# Editing a minibinder against a GntR family regulator

The target is a transcriptional regulator of the GntR family from Gammaproteobacteria, possibly just one domain of it.

Target sequence: MTNLTITQIEEKLCAIIADVKRIASNDVSLNANDDFINKYHLTSMDAVSLSVRISEDFGFGFGQEAEDIDGLASFGSLTQLIQKRVA

Starting binder sequence: SSKKKKSKKKEKKVSKKEKKFYKNLVKLAALFAKFFLKRSSGKKVSKKDLKKFKKELKERVDILIQQKDVSLEDVLDVMEDVADEFLEKILK

The predicted pose of the binder on its target:
Amino acid sequence: MTNLTITQIEEKLCAIIADVKRIASNDVSLNANDDFINKYHLTSMDAVSLSVRISEDFGFGFGQEAEDIDGLASFGSLTQLIQKRVA
Amino acid sequence: SSKKKKSKKKEKKVSKKEKKFYKNLVKLAALFAKFFLKRSSGKKVSKKDLKKFKKELKERVDILIQQKDVSLEDVLDVMEDVADEFLEKILK
């Protein structure tokens, strides 16, 4: 019964985004409605790297379902998607 | 006269798990290229172009992962080259 909180998921995601963009974790600041792709200028291959790291850190295959792309709409939609997949 | 240095990673049969991982990686790259092109330029990628892109990615990845000492970084580098060519073609 591993129940990650939204806050725990958010912290992990910010660390992953920081790692993918090679910036300090403290420099990543995101709220639920933020378009993190635009804010941090993620490329399509950055998104592939992000997907690999999400799969590793949360233990599911991100990108295996068509709906996973919809999670990329905002930071909040991504955290909610992850919470749903790890539940 | 020649010395056969033992390769750490022989030319190998790719495991079922490894094949699945890279198949999913190619699928992700195609999905994200389509998504990002629509977001950034409004360009809609034709099914034909996307299918060709996925096929090119798969062919290049399949060749790479059969080689010894190939890392994920090596595969991602090749995929980025293919993606850059694809983007250039779509954006003219």

All structures and outcomes here come from computational prediction rather than measurement, and real binding may differ.

## 1. L28H, R39M, E80K

In the starting binder, L28 rests against target G63 and E80 against target M45. Binder R39 forms a salt bridge with target D35, touches I37 and hydrogen-bonds to N38.

Predicted affinity falls steeply, and the mutant cannot be placed reliably on the target. Methionine cannot keep the salt bridge, but any of the edits could be responsible.

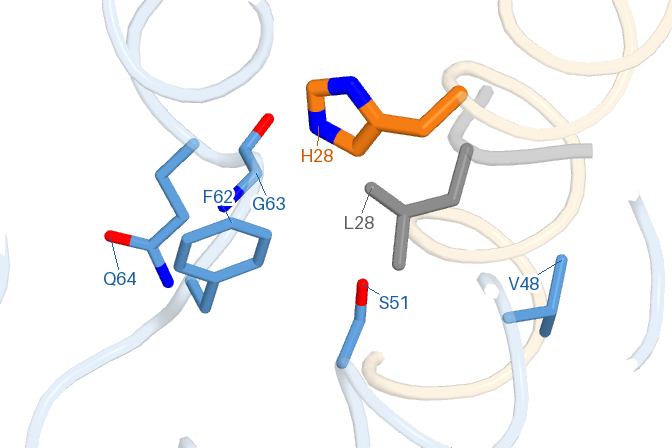
L28H overlaid on the parent's pose near target S51, G63 and Q64, with the old side chain gray, the new one orange and target residues blue. Dashes in these pictures mark polar contacts in a single prediction; some don't hold up in repeat predictions, and the text doesn't count them.

## 2. L31W, F36T, R39Y

Binder L31 touches target I69, F36 lies against target I37, L42, T43, S44 and A47, and R39 pairs with target D35.

The modelled interface deteriorates badly, leaving no trustworthy pose. Removing both a well-embedded ring and a charge pair is a plausible cause, though the bulky tryptophan may contribute.

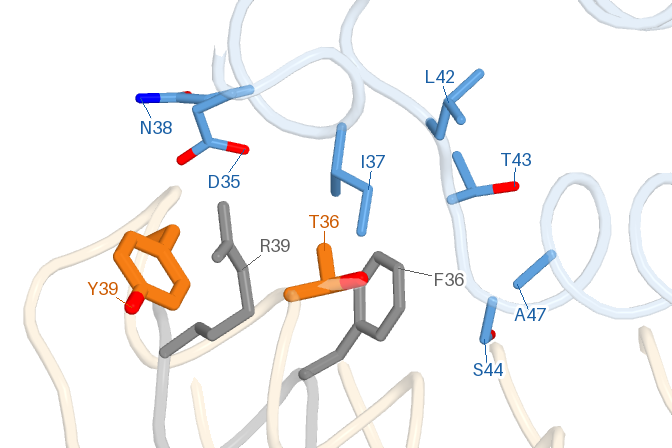
F36T and R39Y with target D35, I37, L42 and A47.

## 3. E18I, L31K, L72F

Binder E18 has no lasting target contact, L31 touches target I69, and binder L72 only grazes target V52.

Predicted affinity rises, and this mutant becomes the parent sequence. I18 stays off the target, K31 hydrogen-bonds to the backbone of target G63, and F72 settles against V52. Binder A29 also meets target M45, while E80 bonds to target T43 but approaches the like-charged D46. The ring's longer reach and the lysine's bond may both help.

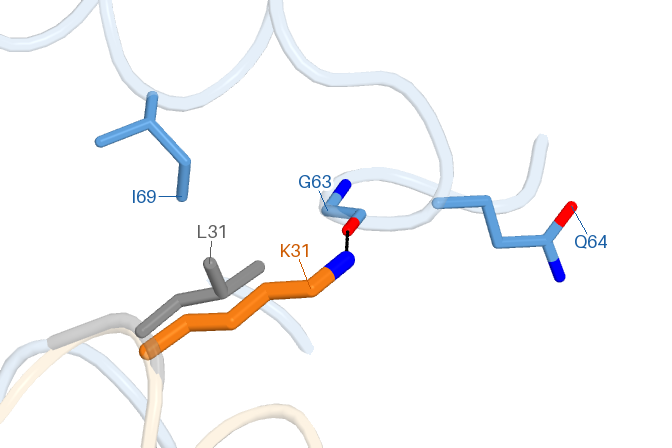
L31K beside target G63, Q64 and I69.

## 4. L25A

Binder L25 sits against target V48.

With this edit alone, predicted affinity drops sharply. Alanine hardly reaches V48, and binder F72 and E80 lose their contacts with target V52 and T43. The leucine probably fills a hydrophobic space and helps seat its neighbours.

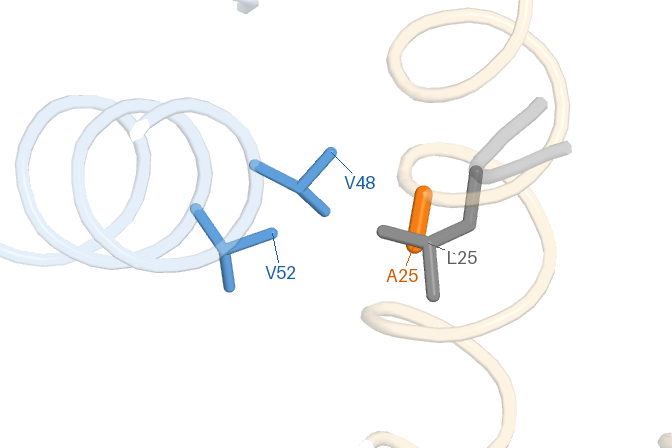
L25A with target V48 and V52.

## 5. F21L, R39F, L76R

Binder F21 covers target V52, R39 pairs with target D35, and L76 touches target S49.

The modelled interface deteriorates severely, and no dependable pose emerges. The mutant shrinks one hydrophobic side chain, replaces another with a charge and gives up the salt bridge, so the cause cannot be singled out.

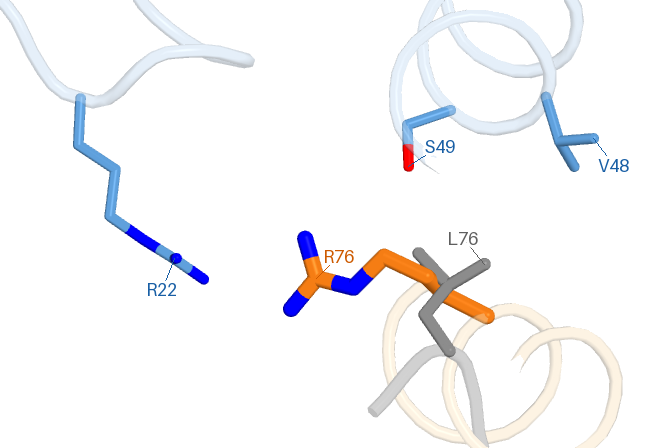
L76R near target R22, V48 and S49.

## 6. F72E

The ring of binder F72 lies against target V52.

Predicted affinity falls. Glutamate makes no stable target contact, and the links from binder A29 to target M45 and from E80 to target T43 disappear. A carboxylate is presumably a poor partner for valine, which suits a sizeable nonpolar group.

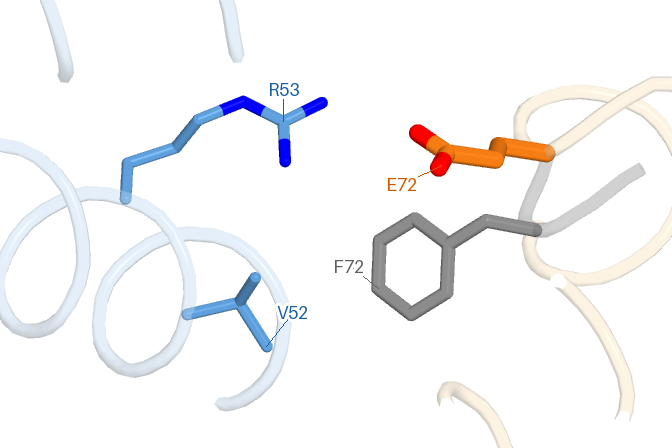
F72E beside target V52 and R53.

## 7. L25I, F32M, E80Q

Binder L25 touches target V48, and F32 reaches target S44, A47, V48, S51, I69 and L72. Binder E80 contacts target T43 and M45, close to the acidic D46.

Here the modelled interface deteriorates. I25 keeps V48, M32 loses only S51, and Q80 keeps its contacts without the charge repulsion. Binder L28 shifts from target G63 to V48. These modest changes do not clearly explain the decline.

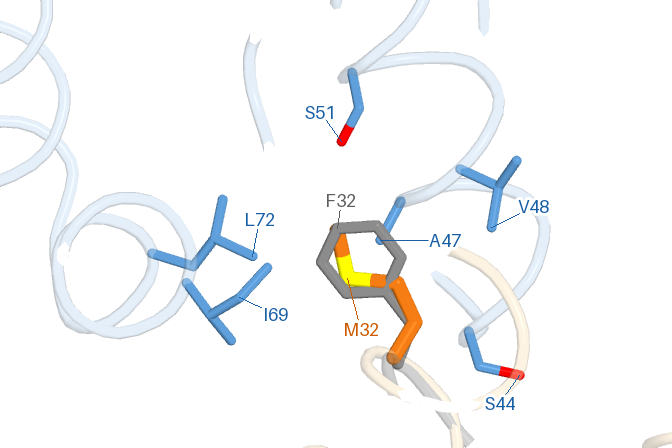
F32M among target A47, V48, S51, I69 and L72.

## 8. A83E

Binder A83 makes a small nonpolar contact with target M45.

The modelled interface improves, and E83 joins the parent sequence. It hydrogen-bonds to target S44. Binder A29 leaves M45, and E80 loses both its bond to target T43 and its closeness to D46. Glutamate probably helps by reaching a hydrogen-bond donor that alanine cannot use, and the eased repulsion may add to this.

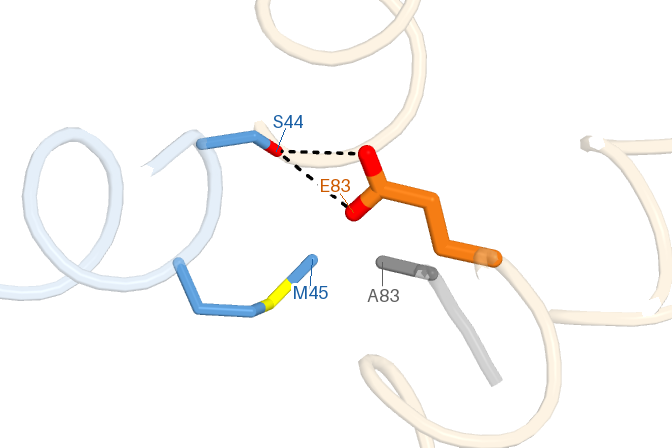
A83E with target S44 and M45.

## 9. F21Y, F32Y, F36Y

Each edit adds a hydroxyl to a binder ring: F21 at target V52, F32 between target V48 and I69, and F36 between target I37 and A47.

Predicted affinity goes down. Y32 hydrogen-bonds to target S51 and Y36 to the backbone of target L42 and T43, but Y21 now only brushes V52. The new bonds may not repay the cost of stripping water from the hydroxyls, or the looser fit at V52.

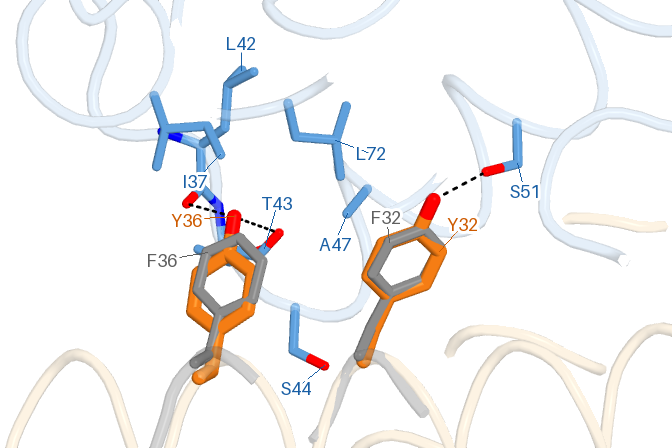
F32Y and F36Y with target L42, T43, A47 and S51.

## 10. K31A, F35I, R39E

Binder K31 bonds to the backbone of target G63, F35 covers target I69 and L72, and R39 pairs with target D35.

A large fall in predicted affinity follows. A31 loses contact, I35 merely grazes I69, and E39 puts a negative charge beside D35. Repulsion in place of attraction probably hurts, although every edit removes something.

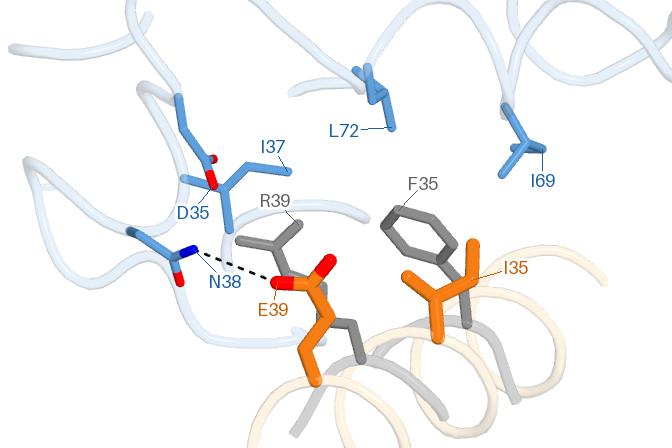
R39E and F35I with target D35, I37, I69 and L72.

## 11. F32L, F36L, L76K

Binder F32 touches target A47, V48, S51, I69 and L72. F36 spans target I37, L42, T43, S44 and A47, and L76 meets target V48.

The modelled interface deteriorates markedly. L32 gives up S51 and L72, while L36 retains only I37 and S44. K76 leaves V48 to touch target M45 and bond to S49. Thinner hydrophobic coverage is a likely cause, but which edit matters is unclear.

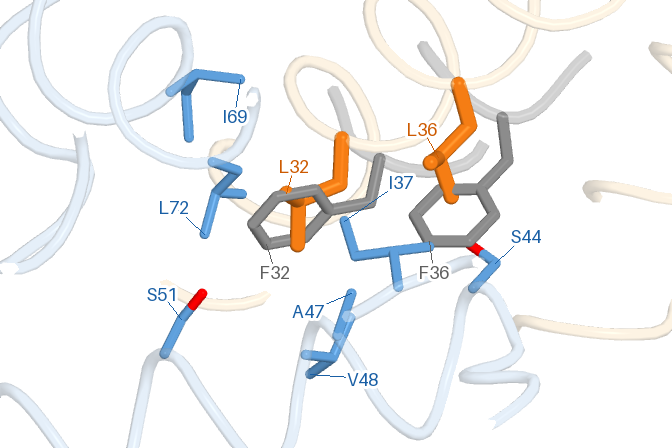
F32L and F36L with target I37, S44, A47, V48 and I69.

## 12. K13P, N24D, F32L

Binder K13 lies in a loop without target contact, and N24 skims target Q64. F32 again touches target A47, V48, S51, I69 and L72.

Predicted affinity rises, and all three edits enter the parent sequence. Neither P13 nor D24 holds a target contact. L32 keeps A47, V48 and I69, while binder L28 moves from target G63 to S51, perhaps using the vacated space. The contacts do not identify the source of the gain. Leucine is evidently acceptable at 32, which casts suspicion on F36L or L76K in mutant 11.

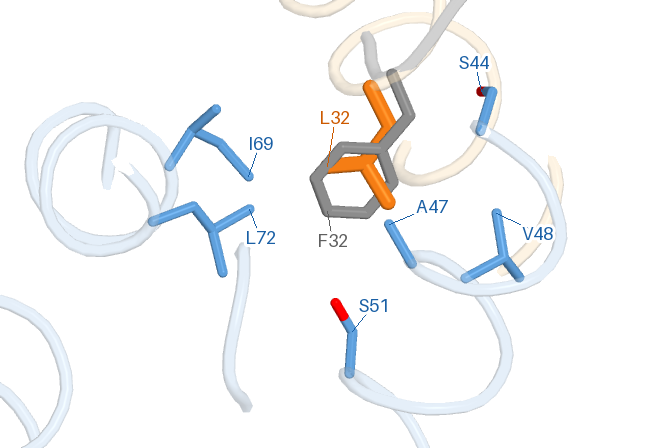
F32L among target A47, V48, S51 and I69.

## 13. K4L, A33V, D69G

Binder K4 and D69 occupy loops with no persistent target contact, and A33 grazes target S44.

Predicted affinity falls a long way. The edited positions keep much the same contacts, but the binder's fourth helix loses its hold: L76 leaves target V48, and M79 and E80 leave M45. Instead, binder L57 meets M45, and R60 engages target D46 and S49. A flexible glycine just before that helix may let it shift.

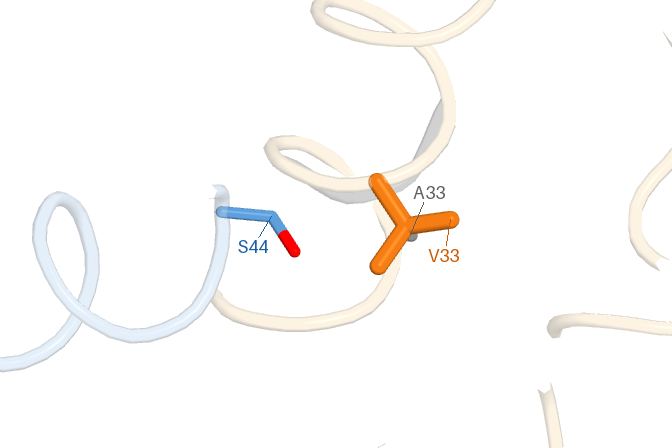
A33V next to target S44.

## 14. K5E, A33V, R39K

Binder K5 is off the interface, A33 grazes target S44, and R39 contacts target D35, I37 and N38.

The modelled interface holds about level, so the parent sequence stays. E5 makes no contact, and V33 lightly touches S44 and M45. K39 loses the N38 bond but keeps I37 and the D35 salt bridge, suggesting that positive charge is what matters most. A33V alone now seems unlikely to explain mutant 13.

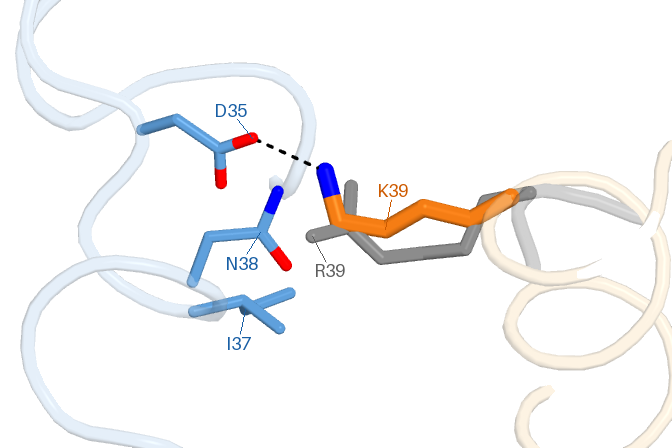
R39K with target D35, I37 and N38.

## 15. L25Y, L28G, E83K

Binder L25 rests against target V48 and L28 against S51, while E83 bonds to target S44.

The modelled interface deteriorates drastically, and the binder's position becomes uncertain. Tyrosine may crowd V48, glycine removes a side chain and tends to weaken helices, and lysine cannot accept a hydrogen bond as glutamate does. Any of these could contribute.

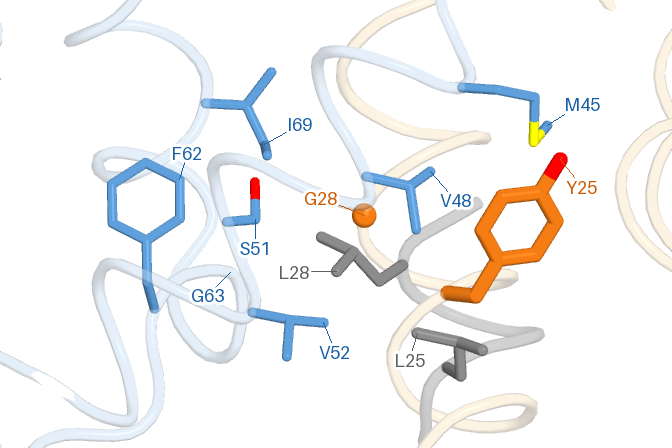
L25Y and L28G overlaid on the parent's pose near target V48, S51, V52 and G63.

## 16. K4L, R39K, K54V

Binder K4 and K54 have no regular target partner, whereas R39 contacts target D35, I37 and N38.

Predicted affinity is essentially unchanged, and the parent sequence is kept. L4 and V54 stay clear of the target, and K39 again preserves the salt bridge. With K4L also tolerated, D69G becomes the likeliest cause of the fall in mutant 13.

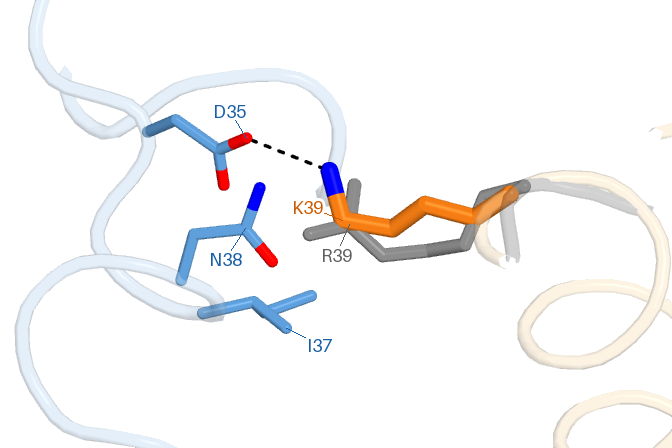
R39K beside target D35, I37 and N38.

## 17. K4L, K8L, R39K

Binder K4 and K8 lie off the interface near the N-terminus, and R39 pairs with target D35 and bonds to N38.

There is little change in predicted affinity, and the edits are not carried forward. Neither leucine finds the target, and K39 keeps D35 and I37. The N38 bond again appears dispensable.

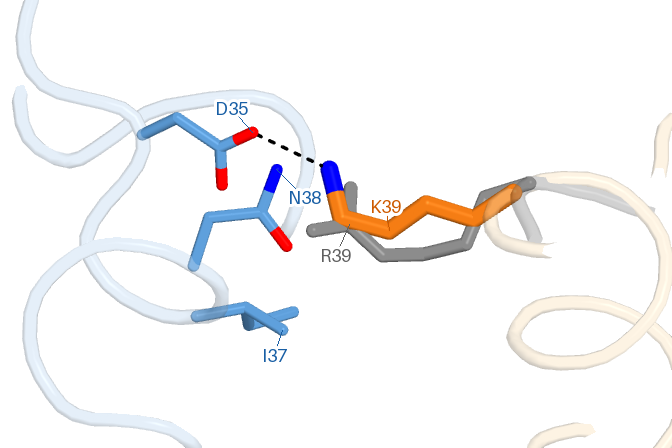
R39K near target D35, I37 and N38.

## 18. K3L, K9N, D74T

Binder K3, K9 and D74 sit in a loop, the first helix and the fourth helix respectively, none in sustained contact with the target.

The modelled interface stays much as it is, as does the parent sequence. The replacements make no lasting contacts either, which probably explains the small effect.

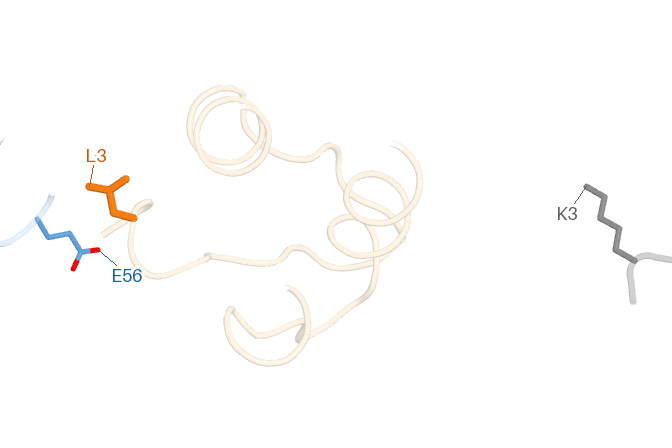
K3L with target E56, the parent binder overlaid on the mutant's pose.

## What this target wants

The best design overall is mutant 12, which carries K13P, E18I, N24D, L31K, F32L, L72F and A83E. Its interface is predicted with confidence, and its predicted affinity is far above that of the starting binder.

Final binder sequence: SSKKKKSKKKEKPVSKKIKKFYKDLVKLAAKLAKFFLKRSSGKKVSKKDLKKFKKELKERVDILIQQKDVSFEDVLDVMEDVEDEFLEKILK

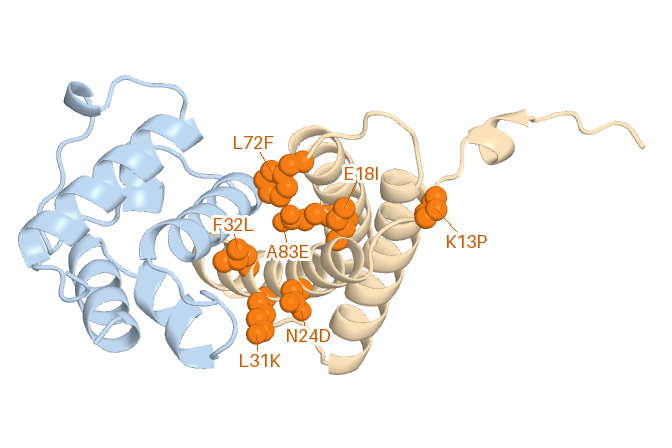
The final complex, with the target pale blue, the binder pale orange and side chains that differ from the start as orange spheres.

The predictions favor a hydrophobic face built from the binder's second and fourth helices. Binder L25, L32 and L76 gather around target V48, F21 and F72 cover target V52, and L28 meets target S51. Binder F35 covers target I69 and L72, F36 spans the patch from target I37 to A47, and M79 and E80 lie against target M45. Single edits support a substantial nonpolar side chain at 25 and 72. Leucine suffices at 32, while the case for phenylalanine at 21, 35 and 36 rests on combined edits.

Around this face, the predictions favor matched polar groups: arginine or lysine at binder position 39 for target D35, and glutamate at 83 for target S44. Binder K31 also bonds to the backbone of target G63, and E73 pairs with target R22, though neither is tested alone.

The predictions argue against alanine at binder position 25 and glutamate at 72. Less certainly, they disfavor losing the positive charge at 39, shrinking F36, swapping the interface phenylalanines for tyrosines together, and putting glycine at binder position 69. Edits to the N-terminal lysines at 3 to 9 offer no apparent gain.